Q: The target is the molybdopterin synthase catalytic subunit from Pseudomonadota.

Target sequence: MTAVDRIEVCETPLDVAAEYTALQGNSGDGACALFVGSVRDFNAGSDVCGLALEHYPGMTEKSLQRIINDARDRWSLGRVTIVHRVGPMQINDEIVFVGVTSPHRQAAFAACQYIMDRLKTEAPFWKREAVADKSGNPSERWVEARASDAAEMEKWSAG

Starting minibinder: QLSREEEFFEAFVEVTILLRKNPDKISVKERIEIIKEYLSEFVDPKELEELKKKLLASSDFDPY

Backbone model:
């Protein structure tokens, strides 16, 4: 069994099939657990139809590595991959791939969930304000006004 | 003993956690004070202003 960590933050589309294939082949690891997160449409019927992310280069990768290290302290893991996309994305684009291999099914599932939970809490990703008018031109004033309205859209969506 | 760079890393992670955990219970003014308290010793004022803008935007990070 070879313990291999792969961390990448990129602006290009994820290749989930390639990342899954790269996790395979370690004969000691009978289990593989995966999570793929995609841009969701949390604002149906709105003019906003995408997501743009930024991150803190260096700091992001360090935080992801620590999360993997902490997972390895808790479970016996083989290969662990975290690939996260940043930059502009559209609804249904894949944002994150987490893959974990282990000799044990329970460890693979638990570590995958643990990594995702920690990533969402601690990793320095930020939403970039989407700026668009009807013609697609940027509006600085519109961006500032829209930042405070996300909570209202959440209430409407729940209703 | 932690290096200066490791201290900054730890402070940055802690701020990220604090701002994401209780977004409805911490006013914008309080968030700004938290950011300054934890990070002002590690970065110059211009960099602090840029981080402040980004960290304030990060409090509703839930893309998936």
């Amino acid at each position: 069994m070879t313990a291999v960590d792969r961390i990448e933050v990129c602006e290009t589309p994820l290749d989930v099939a390639a990342e899954y294939t790269a996790l395979q082949g370690n004969s000691g690891d009978g289990a593989c657990a995966l999570f793929v997160g995609s841009v969701r449409d949390f604002n149906a019927g709105s003019d906003v139809c995408g997501l743009a992310l930024e991150h803190y280069p260096g700091m992001t990768e360090k935080s992801l590595q620590r999360i993997i290290n902490d997972a390895r302290d808790r479970w016996s893991l083989g290969r662990v991959t975290i690939v996260h996309r940043v930059g502009p994305m559209q609804i249904n684009d894949e944002i994150v791939f987490v893959g974990v291999t282990s000799p044990h099914r329970q460890a693979a599932f638990a570590a995958c969930q643990y990594i995702m939970d920690r990533l969402k809490t601690e990793a320095p990703f930020w939403k970039r304000e989407a700026v668009a008018d009807k013609s697609g031109n940027p509006s600085e004033r519109w961006v500032e006004a829209r930042a405070s309205d996300a909570a209202e859209m959440e209430k409407w969506s729940a209703g | 003993q932690l290096s200066r760079e490791e201290e900054f890393f730890e402070a940055f992670v802690e701020v990220t956690i604090l701002l994401r955990k209780n977004p409805d219970k911490i006013s914008v003014k309080e968030r700004i004070e938290i950011i300054k308290e934890y990070l002002s010793e590690f970065v110059d004022p211009k960099e602090l202003e840029e981080l402040k803008k980004k960290l304030l935007a990060s409090s509703d990070f839930d893309p998936y």

A: All structures and outcomes here are computed predictions, not measurements.

Q: The first mutant changes binder Glu10 to Ile, Thr16 to Pro and Arg20 to His. On the target, Glu10 pairs with Arg66, Thr16 touches Glu122, and Arg20 hydrogen-bonds to the backbone of Lys120, Ala123 and Phe125. Would this improve the design?

A: No, a large setback is predicted, with no reliable pose. Proline may disrupt the first helix, but the swaps' effects can't be separated.

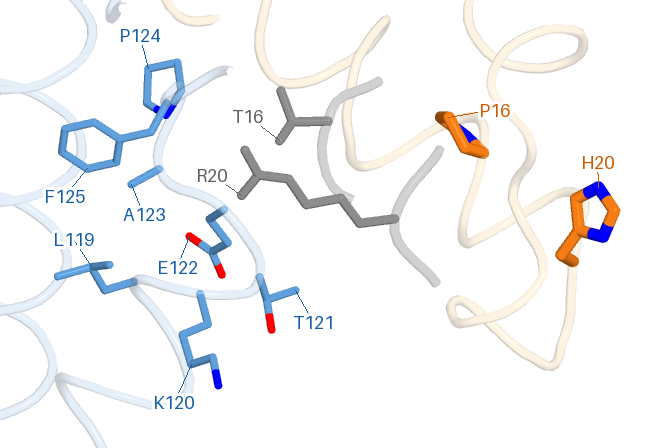
Arg20 to His and Thr16 to Pro are overlaid on the earlier pose, old side chains gray and new orange, with target Leu119 through Phe125 in blue. Only one of the repeated predictions is pictured each time, with dashes for its possible hydrogen bonds; the text counts only contacts that most of the models share.

Q: What's the likely effect of Glu6 to Gly, Phe9 to Glu and Lys54 to Arg? Glu6 grazes target Lys62, Phe9 covers Met59, Lys62, Ser63 and Arg66, and Lys54 meets target Glu54 and Trp126.

A: A large predicted loss in binding. Gly6 has no lasting contact, Glu9 pairs with Lys62 but leaves Ser63 and Arg66, and Arg54 keeps only the Glu54 salt bridge. Reduced packing may be responsible.

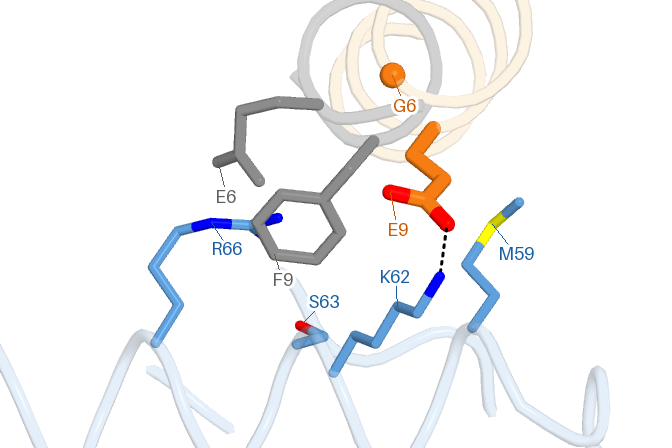
Phe9 to Glu and Glu6 to Gly appear with target Met59, Lys62, Ser63 and Arg66.

Q: Are Phe12 to Asn, Ile17 to Thr and Arg20 to Asn expected to increase affinity? Phe12 touches target Tyr56, Met59, Pro124 and Trp126, Ile17 meets Thr121 and Glu122, and Arg20 holds the target backbone.

A: No, a large decrease is expected, and the binder's placement is uncertain. These smaller polar residues probably sacrifice both packing and reach.

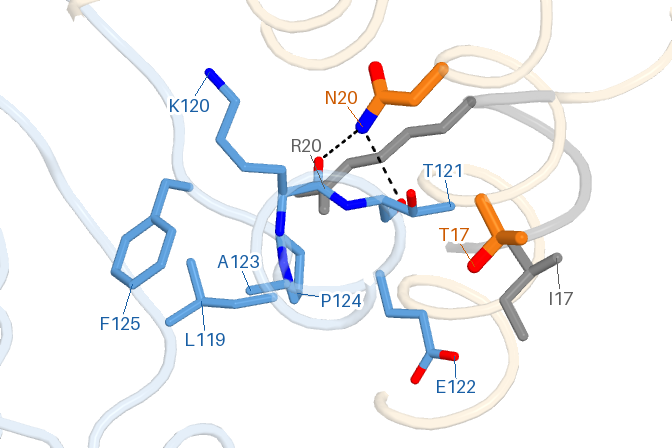
Arg20 to Asn and Ile17 to Thr are overlaid on the earlier pose beside target Leu119 through Phe125.

Q: Would Phe9 to Tyr, Phe61 to Tyr and Asp62 to Glu improve the current lead? Phe9 covers the target's Met59 patch. In the binder's tail, Phe61 touches target Leu53 and Phe125, while Asp62 pairs with Arg40 and Lys120.

A: No, a large setback is predicted. Tyr9 keeps its partners, but Tyr61 disengages and Glu62 loses Arg40, suggesting trouble in the tail.

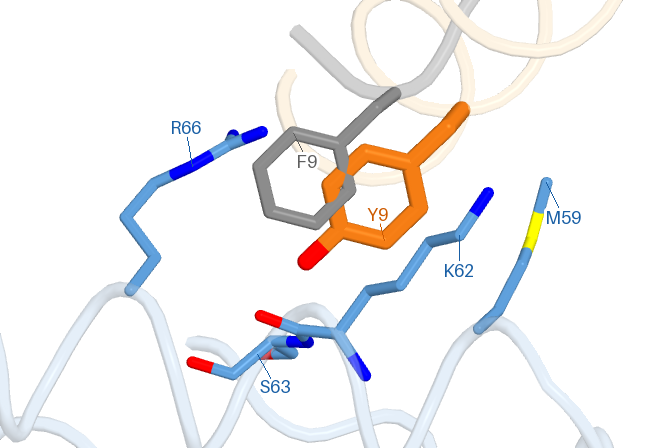
Phe9 to Tyr appears with target Met59, Lys62, Ser63 and Arg66.

Q: What's the likely effect of Phe12 to Leu, Lys54 to Leu and Asp62 to Tyr? The first two touch target Trp126, and Asp62 bridges Arg40 and Lys120.

A: Much weaker predicted binding. The pose moves, Leu12 loses Pro124 and Trp126, Leu54 meets Trp126 and Trp142, and Tyr62 hydrogen-bonds to target His84. The new contacts apparently can't replace the lost packing and charge pairs.

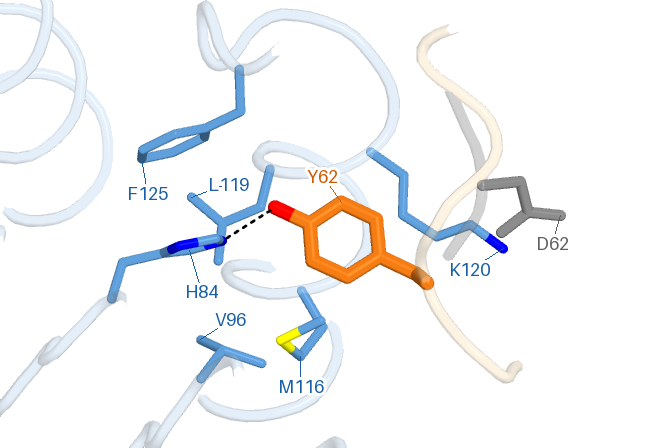
Asp62 to Tyr appears near target His84, Val96 and Met116, with the old binder overlaid on the new pose.

Q: Should Glu10 to Ala, Ile17 to Thr and Arg20 to Phe increase affinity? The originals contact target Arg66, Thr121 and the backbone around Ala123, respectively.

A: No, a large decrease is expected, without a dependable pose. All three mutants replacing Arg20 share that result, hinting that its hydrogen bonds matter, though none isolates it.

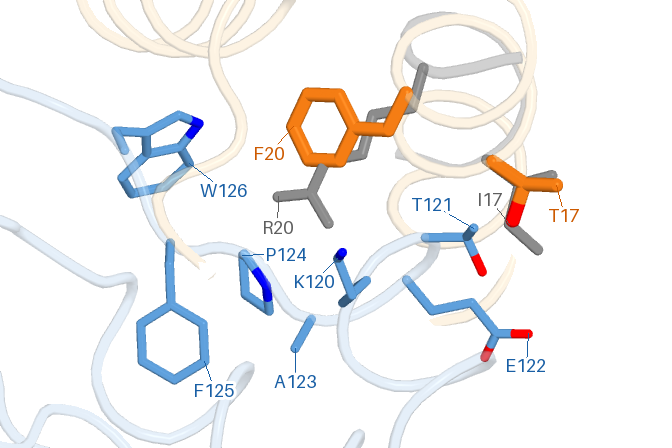
Arg20 to Phe and Ile17 to Thr are overlaid on the earlier pose beside target Lys120 through Trp126.

Q: Would Phe12 to Tyr, Lys54 to Met and Leu55 to Met improve the current lead? All three touch target Trp126, Leu55 only faintly.

A: No, it's predicted to be a lateral change. Tyr12 hydrogen-bonds to Trp126 and both methionines rest against it, but the Glu54 salt bridge and some contacts along target Lys120 to Glu122 disappear. Gains and losses may cancel.

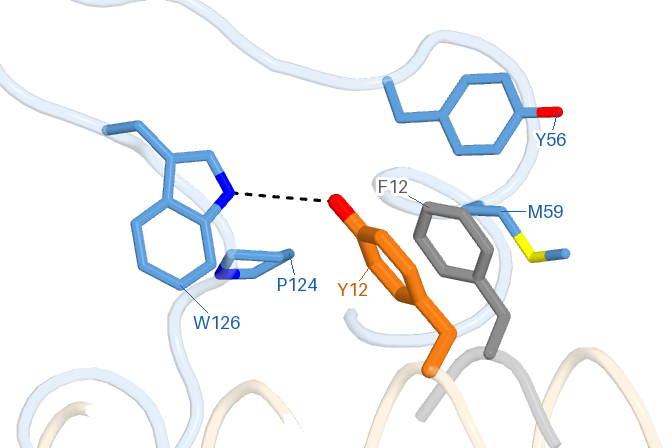
Phe12 to Tyr appears with target Tyr56, Met59, Pro124 and Trp126.

Q: What's the likely effect of Phe9 to His, Glu47 to Lys and Phe61 to His? Phe9 covers the target's Met59 patch, Glu47 brushes Tyr56, and Phe61 meets Leu53 and Phe125.

A: A predicted loss in binding. In a shifted pose, His9 hydrogen-bonds to target Ser63 and Lys47 leans on Tyr56, but His61 merely skims Lys127. Histidine may be too polar for Phe61's hydrophobic site.

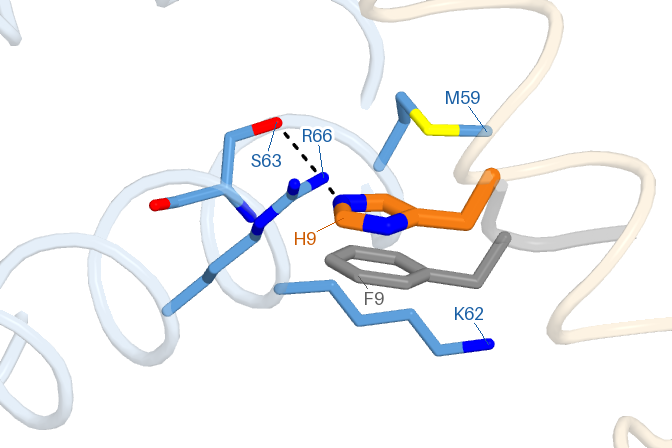
Phe9 to His appears with target Met59, Lys62, Ser63 and Arg66.

Q: Is Lys54 to Tyr alone expected to increase affinity? This third-helix lysine pairs with target Glu54 and meets Trp126 through packing and a backbone hydrogen bond.

A: No, a decrease is expected. Tyr54 retains only the packing, while binder Phe12 and Ser58 lose Trp126. The bulky ring may crowd its neighbors.

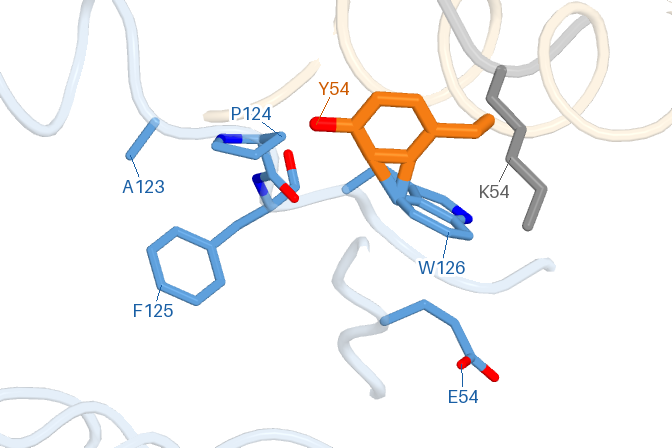
Lys54 to Tyr appears with target Glu54 and Trp126.

Q: Would Pro63 to Val improve the current lead? This tail proline lightly touches target Ser38, Arg40, Leu51 and Ile95.

A: No, the prediction is about level. Val63 settles against target Leu51 and Lys127, and binder Tyr64 gains a backbone hydrogen bond to Lys120. Binder Lys54 loses its salt bridge, perhaps offsetting that.

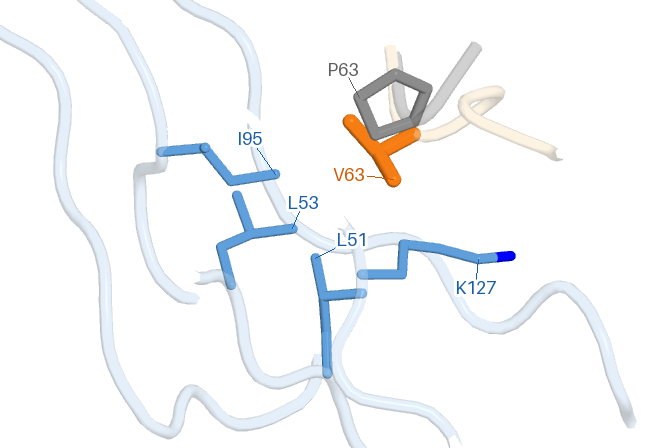
Pro63 to Val appears with target Leu51, Leu53, Ile95 and Lys127.

Q: What's the likely effect of changing binder Leu51 to Ile? It rests on target Tyr56.

A: Weaker predicted binding. Ile51 still touches Tyr56, but binder Phe8 no longer does. Branching nearer the backbone may disturb their shared packing.

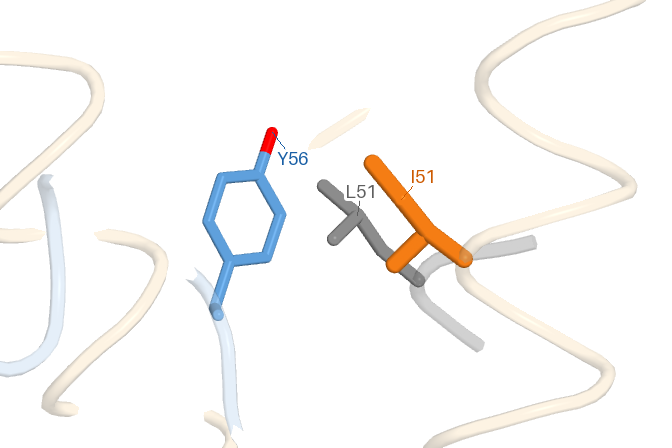
Leu51 to Ile appears with target Tyr56.

Q: Should Ile17 to Gln increase affinity? The first-helix isoleucine lies against target Thr121 and Glu122.

A: No, a decrease is expected. Gln17 keeps only Glu122. A compact hydrophobic side chain probably suits Thr121's methyl group better than a flexible amide.

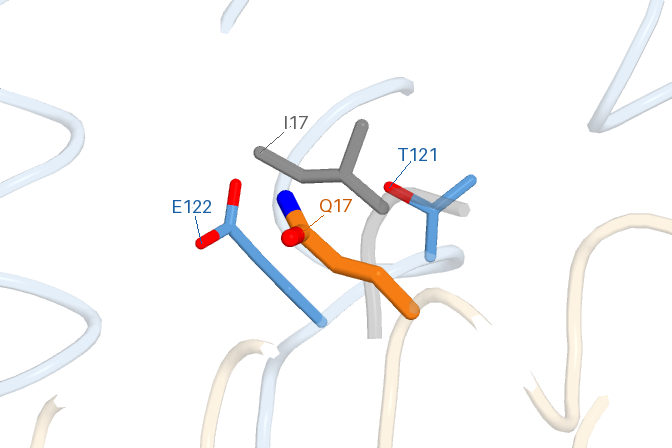
Ile17 to Gln appears with target Thr121 and Glu122.

Q: Would Phe8 to Tyr improve the current lead, still the starting design? This first-helix ring touches target Tyr56 and Met59.

A: Yes, an improvement is predicted, and this becomes the current lead. Tyr8 keeps both contacts and hydrogen-bonds to Tyr56. The hydroxyl likely helps by adding a bond without sacrificing packing.

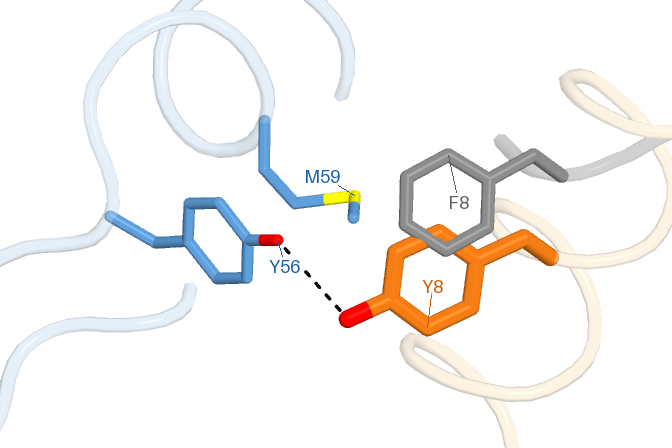
Phe8 to Tyr appears with target Tyr56 and Met59.

Q: With Tyr8 retained, what's the likely effect of Arg20 to Ser, Ser59 to Arg and Tyr64 to Gln? Arg20 holds the target backbone, and Ser59 has no stable partner. Tyr64 hydrogen-bonds to target His84 amid Ile95, Val96 and Met116.

A: A predicted loss in binding. The pose changes and Arg59 takes over Arg20's backbone partners, while Ser20 touches only Thr121. Gln64 leaves the hydrophobic pocket, a plausible cost.

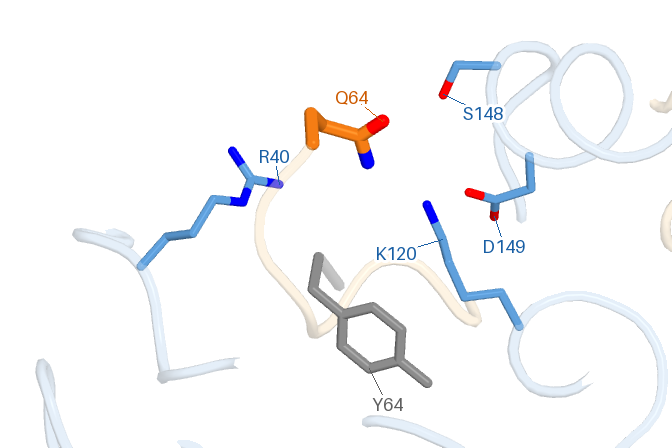
Tyr64 to Gln appears near target Arg40, Lys120, Ser148 and Asp149, with the old binder overlaid on the new pose.

Q: Is Lys54 to Leu alone expected to increase affinity? In the current lead, the lysine pairs with target Glu54 and touches Trp126.

A: No, a decrease is expected. Leu54 contacts Tyr56 and Trp126 but can't form the salt bridge. That is at best a partial explanation, since other mutants lose the bridge and stay level.

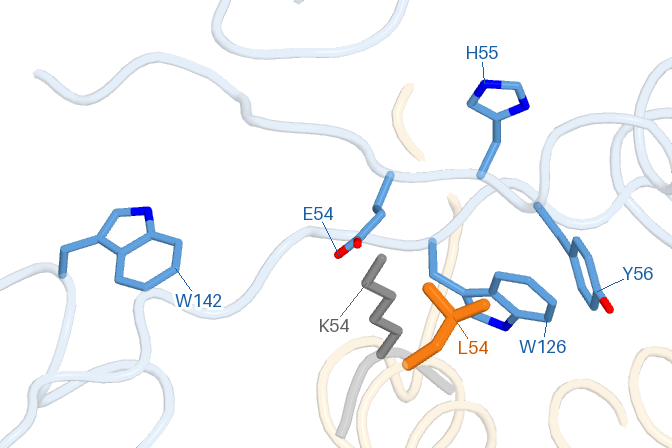
Lys54 to Leu appears with target Glu54, Tyr56 and Trp126.

Q: Would Val13 to Ile, Lys46 to Glu and Pro63 to Val improve the current lead? Val13 touches target Glu122, Lys46 lacks a steady partner, and Pro63 grazes the area around target Leu51 and Ile95.

A: Yes, an improvement is predicted, and all three swaps are kept. In a shifted pose, Ile13 retains Glu122, Glu46 stays unengaged, and Val63 nestles against target Leu51 and Ile95. Binder Tyr64 gains Leu119 but loses Gly37, and Asp62 loses its Lys120 bridge. Tail packing may help, but Val63 alone is neutral in the starting design, so no single swap earns the credit.

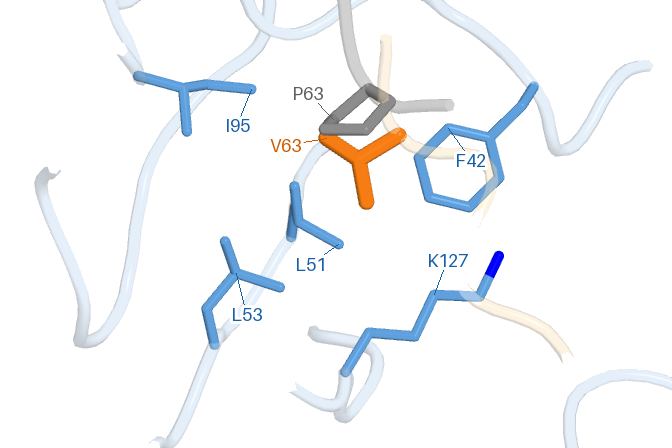
Pro63 to Val appears with target Phe42, Leu51, Leu53, Ile95 and Lys127.

Q: Which design is best overall?

A: This last one, combining Tyr8, Ile13, Glu46 and Val63. It is predicted to be far better than the start, with a confidently modelled interface.

Final sequence: QLSREEEYFEAFIEVTILLRKNPDKISVKERIEIIKEYLSEFVDPEELEELKKKLLASSDFDVY

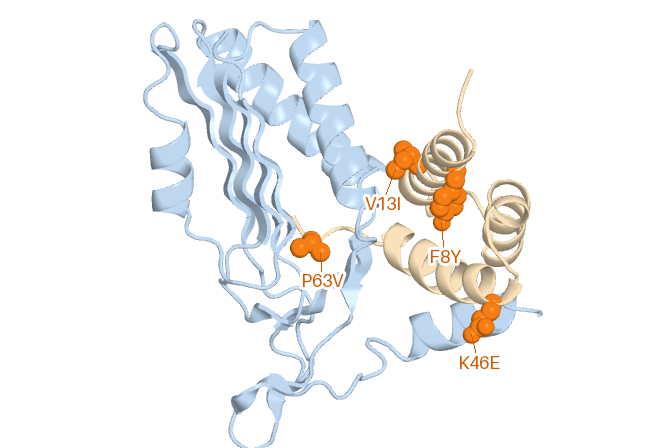
The final complex shows the target in pale blue, the binder in pale orange and the changed side chains as orange spheres.

Q: What does this target want from a binder?

A: On the first helix, the predictions favor aromatic rings at 8, 9 and 12 around target Tyr56 and Met59, with Tyr8 adding a hydrogen bond. They also favor branched hydrophobic residues at 13 and 17 near target Glu122, and Arg20 reaching the target backbone.

On the third helix, they favor Leu51 against target Tyr56 and Lys54 against Trp126. In the tail, they favor Phe61 on target Leu53 and Phe125, a small nonpolar residue at 63, and Tyr64 in the pocket by target His84.

They argue against Gln17, Ile51, and Leu or Tyr at 54. Less certainly, because those swaps come in groups, they discourage proline in the first helix, replacing Arg20 or Asp62, and trading the interface rings for smaller polar side chains.